# Side-chain swaps in a minibinder

The target is a bacterial Type I restriction enzyme R protein N-terminal domain-containing protein.

Target sequence: MRATIFDPVRRKRVALTPEEDVRQQLIKMLSQERGYPLALMTCEFSIILNGRSFRGDLVIHSREGMPVMIAECKAPYIKLTRETFDQILTYNASLGVKHILLTNGRDTYFASLNVESGKFEYKSEIPDYNELSQK

Starting binder: MFEELRRQAEEYYPDNPRSLAAILDILDLAEQNPDLAAEGIVRARQFISEGQRGDADEDVIVEEARRAREHGLAYFLTGDEEAAQ

Predicted complex (target, then binder):
Amino acid sequence: MRATIFDPVRRKRVALTPEEDVRQQLIKMLSQERGYPLALMTCEFSIILNGRSFRGDLVIHSREGMPVMIAECKAPYIKLTRETFDQILTYNASLGVKHILLTNGRDTYFASLNVESGKFEYKSEIPDYNELSQK
Amino acid sequence: MFEELRRQAEEYYPDNPRSLAAILDILDLAEQNPDLAAEGIVRARQFISEGQRGDADEDVIVEEARRAREHGLAYFLTGDEEAAQ
Repeated sequence: MRATIFDPVRRKRVALTPEEDVRQQLIKMLSQERGYPLALMTCEFSIILNGRSFRGDLVIHSREGMPVMIAECKAPYIKLTRETFDQILTYNASLGVKHILLTNGRDTYFASLNVESGKFEYKSEIPDYNELSQK
Repeated sequence: MFEELRRQAEEYYPDNPRSLAAILDILDLAEQNPDLAAEGIVRARQFISEGQRGDADEDVIVEEARRAREHGLAYFLTGDEEAAQ
């Protein structure tokens, strides 16, 4: 029998893989330490917007119900590089999501879209939820 | 937004009337409750995405709609494993 973990976002038990463990630890940190509402998250999210596929391992929504952050979670043994993160930023630049996070549980990259320049800016900290909607 | 979400639910649940009805009920509740609309919208988006991927769990969808009809959208604010089972 493979181990399972309760996922409070999907509200069901899911297989506990190394990647899922990273995702669940991120969900816990965001909700318990940074004030991100669980009810405004989705996991393994996929939709078609304007003819393009939009995907996110964990997606955070605003109080208005719109996607505002995509987080990509990798197993801890997957090495993260700036090049990989830059590719994720490039892919997501046209989709309108303002915040991008990549983590493997050991290292984390985070960037926010500067609306005036149209470019992502690397940040050293993940903001509290209330800071995501400041502008 | 609600009409687009209803259209997407219909697109990805064409042969699952119980799941579709459940998702539409959640959207109706969200449209009628502006204070908790976002929570209903986001829950419906999760289910729509699962339908698109072919990964939907009808029992979960139907039960969550039943709980939301009975207790209102505040049900979605709980992260309780017992409430979700």

Every structure and outcome here is a computed prediction, and none comes from measurement.

## Step 1: E39D

Binder E39, in helix 3, rests against target A39 and L40. Does E39D tighten or loosen binding?

Result: Predicted binding is looser, so the starting design remains the current lead. D39 only grazes both residues, suggesting that aspartate keeps the charge but lacks the reach.

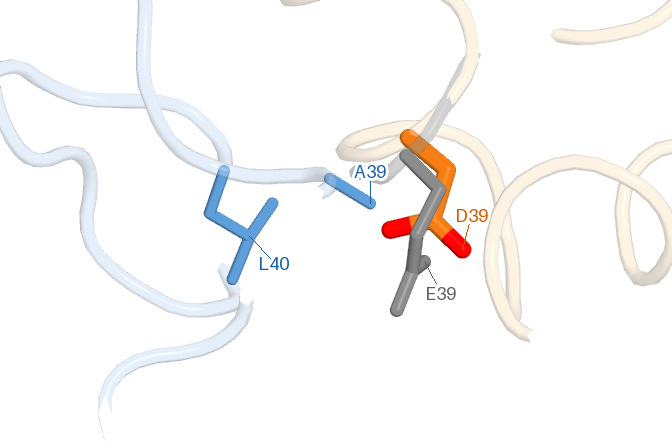
E39D, with the old side chain gray, the new one orange, and target A39 and L40 blue. Each close-up shows one of several predicted models, with close polar atoms joined by dashes; the text follows the consensus of the predictions, so the two can differ.

## Step 2: A84V

Binder loop residue A84 touches target F6. Can you make A84V without losing binding?

Result: Yes, binding is expected to improve, and this becomes the current lead. V84 meets target F6 and R11, so its branched side chain probably covers more surface.

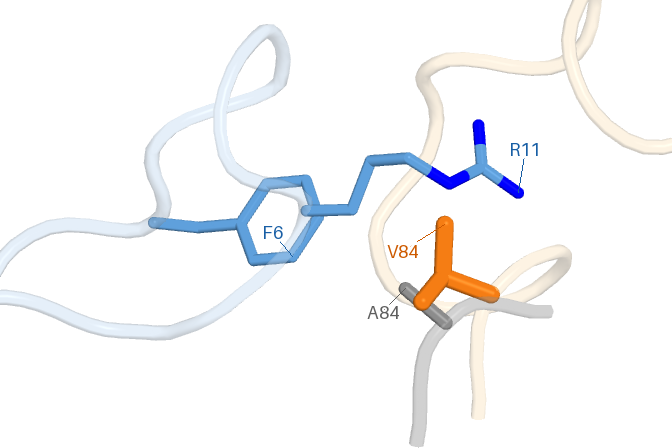
A84V beside target F6 and R11.

## Step 3: I41K

Binder I41, in helix 3, brushes target G65. How does I41K compare with the current lead?

Result: It is predicted to bind more tightly and is kept. K41 only skims target E64, which explains little. Elsewhere, binder R53 gains a salt bridge to target E44, perhaps outweighing binder Y75's lost hydrogen bond to target R11.

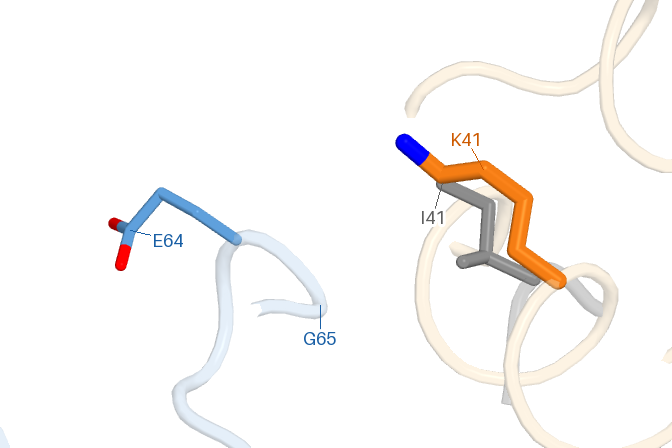
I41K near target E64 and G65.

## Step 4: N16D and R45M

Binder loop residue N16 has no stable target contact. Binder R45, in helix 3, lies against target F45, I47 and L49 and hydrogen-bonds to the G65 backbone. Should N16D with R45M bind worse?

Result: No, modelled binding improves, and both swaps carry forward. D16 stays off the interface, M45 keeps the hydrophobic contacts, and binder M1 and E4 reach target L49. Uncharged methionine plausibly suits this greasy patch, though the swaps' effects are not separated.

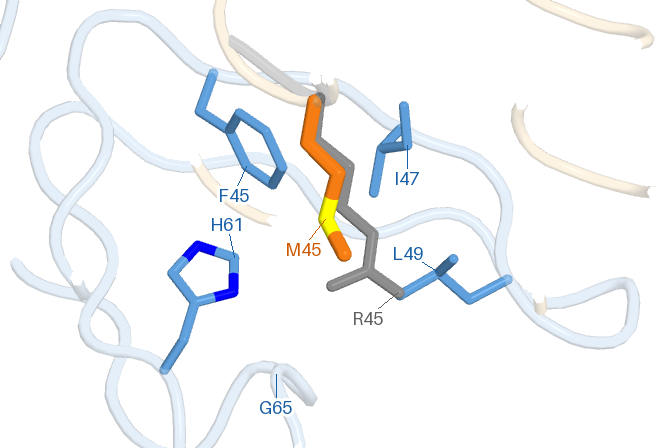
R45M among target F45, I47, L49 and G65.

## Step 5: V84L

Binder V84 sits against target F6 and R11. Does V84L damage the interface?

Result: No, predicted binding holds, and V84 stays. Leucine touches the same pair, so its extra size apparently adds nothing.

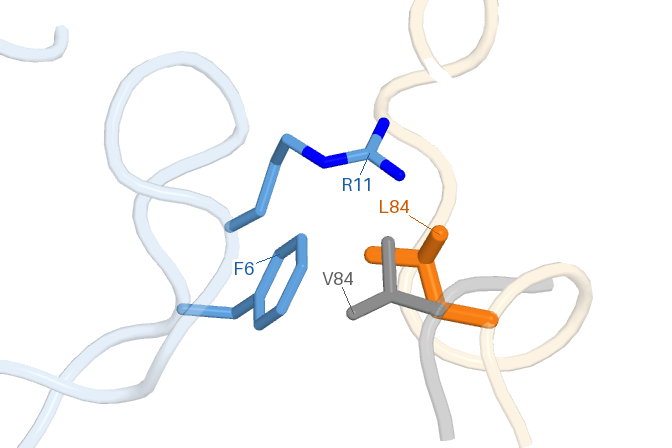
V84L beside target F6 and R11.

## Step 6: L5I and Q46K

Binder L5, in helix 1, touches target I47. Binder Q46, in helix 3, meets target R10 and T42 and hydrogen-bonds to the C43 backbone. What do L5I and Q46K do to the complex?

Result: They weaken it in the prediction and are dropped. I5 leaves the interface, K46 retains only target R10, and binder R43 loses its bonds to the target backbone. Altered branching or lysine's charge near an arginine could be responsible.

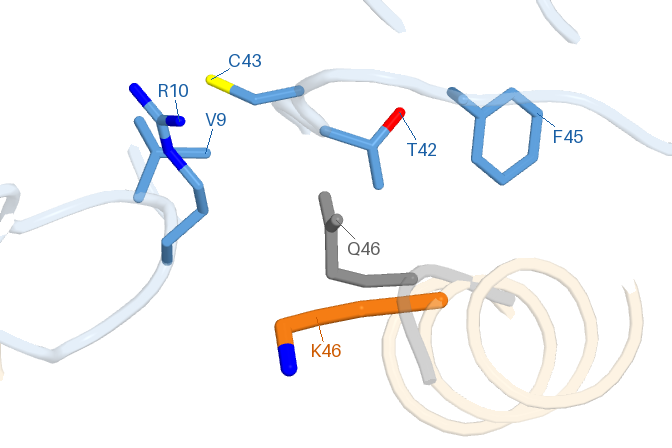
Q46K with target R10, T42 and C43.

## Step 7: Y75F

Binder Y75, in helix 5, leans on target R11 and hydrogen-bonds to it through both backbone and side chain. Is binding tighter or looser with Y75F?

Result: Neither, by prediction, so Y75 stays. F75 keeps the packing and backbone bond, suggesting that the hydroxyl is dispensable.

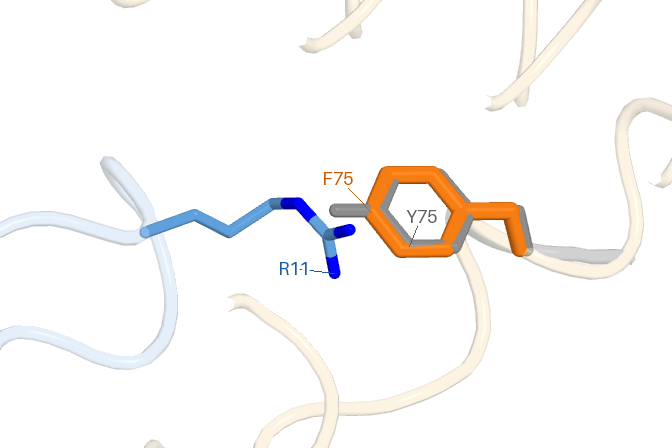
Y75F against target R11.

## Step 8: T78W

Binder loop residue T78 hydrogen-bonds through its backbone to target R11. Can you order T78W without sacrificing binding?

Result: Yes, binding is expected to hold steady, and the current lead stands. W78 keeps the bond, which needs no particular side chain, although some contacts elsewhere lapse.

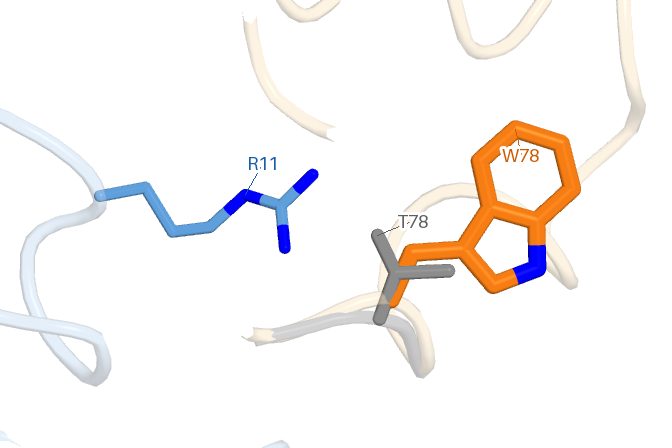
T78W near target R11.

## Step 9: E64D

Binder E64, in helix 4, lies along target R11 and forms a salt bridge with it. How does E64D compare?

Result: Computed binding is about the same, so the swap is not kept. D64 loses the packing but retains the bridge, suggesting that charge matters more than length.

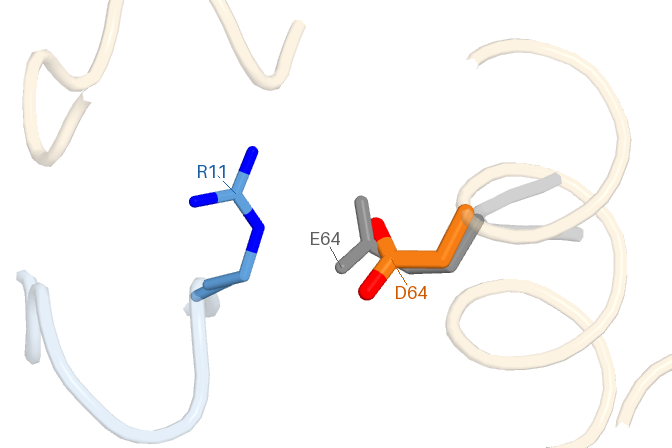
E64D beside target R11.

## Step 10: E39F and D57Y

Binder E39 contacts target A39 and L40, while binder loop residue D57 grazes target K12. Should E39F with D57Y bind worse?

Result: Yes, it is predicted to, and neither swap is kept. F39 retains both partners and Y57 settles against target K12, but binder M1 and E4 lose target L49. The local contacts do not explain the decline.

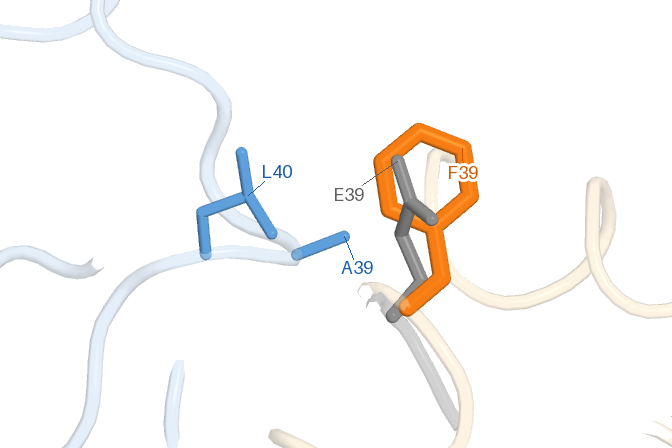
E39F with target A39 and L40.

## Step 11: M45R and V84A

Binder M45 covers target F45, I47 and L49, and binder V84 meets target F6 and R11. Do M45R and V84A together harm the interface?

Result: Yes, predicted binding suffers greatly, and the current lead stands. R45 regains the target G65 backbone bond but loses I47 and L49, while A84 scarcely reaches target F6. Reduced hydrophobic packing at both sites is the likely cost.

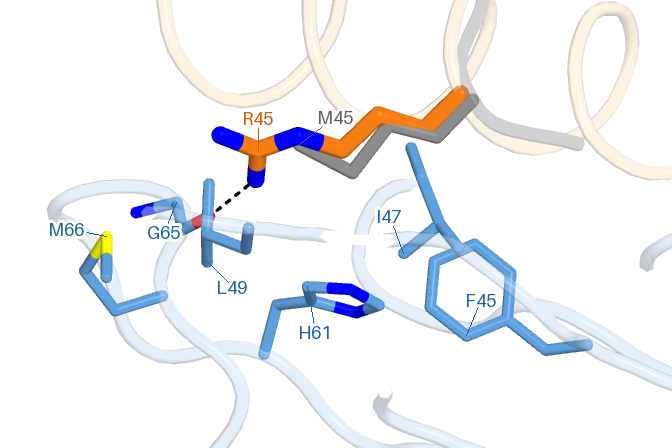
M45R among target F45, I47, L49 and G65.

## Step 12: E4W and E81Y

Binder E4, in helix 1, touches target L49 and hydrogen-bonds to the N50 backbone. Binder loop residue E81 contacts target F6 and forms a salt bridge with R13. How do E4W and E81Y affect the complex's strength?

Result: The modelled complex weakens, so both are dropped. W4 shifts onto target I48 and N50 without the hydrogen bond, and Y81 makes no lasting contact. Either lost polar link may matter.

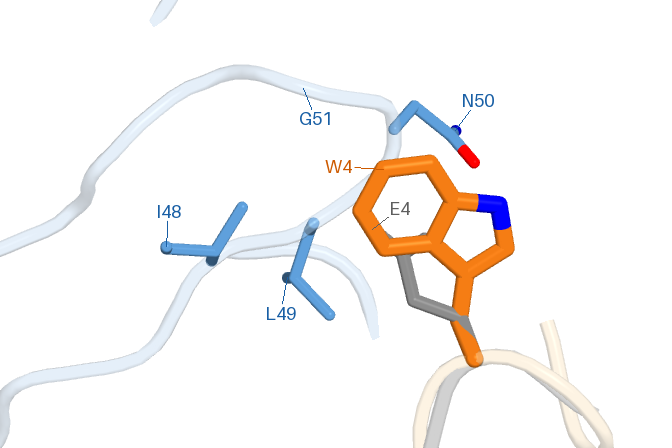
E4W near target I48, L49 and N50.

## Step 13: Q8R and E39Y

Binder Q8, in helix 1, touches target I47 and I48, hydrogen-bonding to the latter's backbone. Binder E39 meets target A39 and L40. Do Q8R and E39Y tighten or loosen binding?

Result: Predicted binding loosens, and neither is kept. Y39 preserves both contacts, but R8 merely brushes target I48, and binder M1 and L5 lose packing. Helix 1 may sit less snugly, though either swap could be the cause.

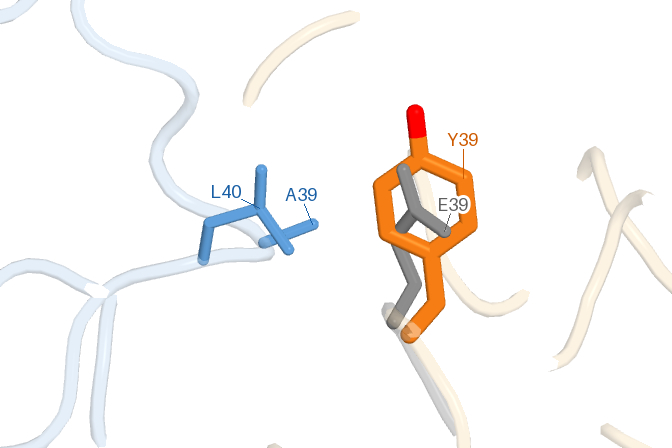
E39Y beside target A39 and L40.

## Step 14: A38E and E64F

Binder A38, in helix 3, touches target R63 and E64. The binder's own E64 pairs with target R11. Can you make A38E and E64F without losing binding?

Result: No, computed binding drops sharply, and both are discarded. Each residue keeps its packing, but F64 cannot form the salt bridge. That loss, or repulsion between binder E38 and target E64, may be responsible.

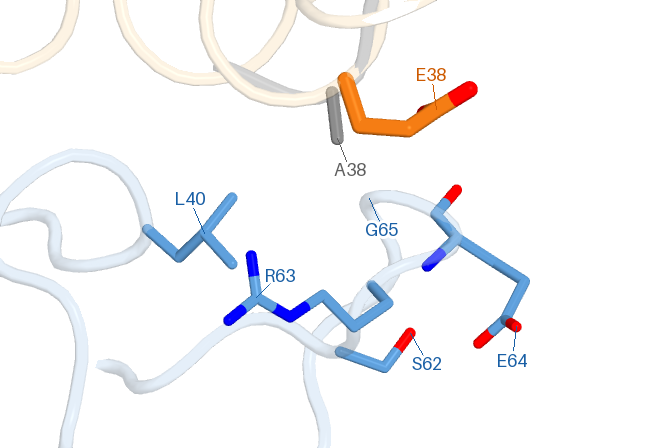
A38E near target R63 and E64.

## Step 15: M45H

Binder M45 spans target F45, I47 and L49. How does M45H compare with the current lead?

Result: It is predicted to bind more weakly, so M45 stays. H45 misses target L49, suggesting that a rigid, polar ring fits this patch less well than flexible methionine.

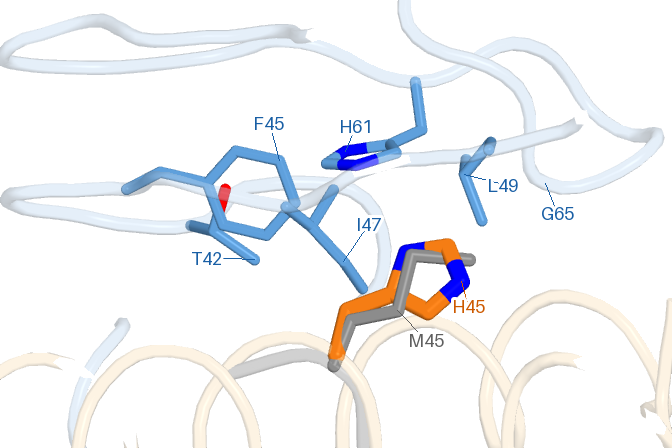
M45H among target F45, I47 and L49.

## Step 16: Q8L

Binder Q8 contacts target I47 and I48 and bonds to the I48 backbone. Should Q8L bind worse?

Result: No, predicted binding is about equal, and Q8 stays. L8 touches only target I47, where hydrophobic contact may offset the lost hydrogen bond.

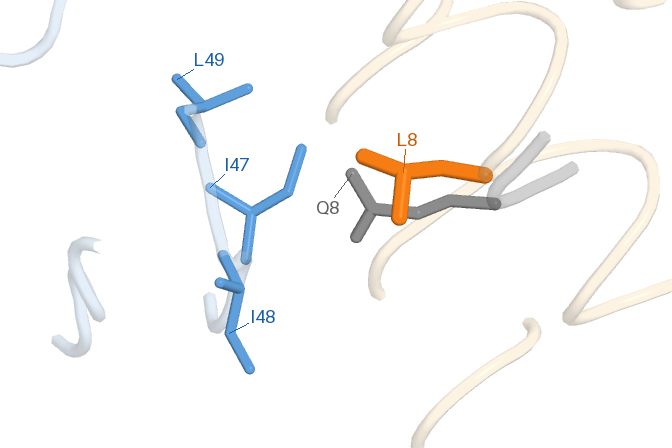
Q8L beside target I47 and I48.

## What this target wants

The best design carries N16D, I41K, R45M and A84V, and is predicted to bind far better than the start.

Final binder: MFEELRRQAEEYYPDDPRSLAAILDILDLAEQNPDLAAEGKVRAMQFISEGQRGDADEDVIVEEARRAREHGLAYFLTGDEEAVQ

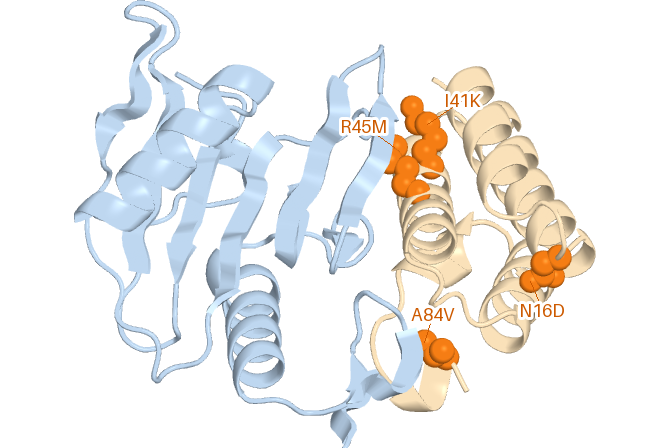
The final complex, with the target pale blue, the binder pale orange and the changed side chains as orange spheres.

The predictions favor hydrophobic packing at two sites: methionine at binder position 45 over target F45, I47 and L49, and valine or leucine at 84 against target F6 and R11. Along binder helix 3, they favor lysine at 41, which bonds to the target E64 backbone in the final model, and glutamate at 39. An acidic residue at binder position 64 suits target R11. Keeping the polar links of binder E4, Q46 and E81 also looks prudent, though that evidence comes from paired swaps.

Binder positions 8, 75 and 78 tolerate leucine, phenylalanine and tryptophan, respectively. The predictions argue against shortening binder 39 or 84 and against polar residues at 45. Less certainly, they also disfavor aromatics at 39 and removing the charge at 64.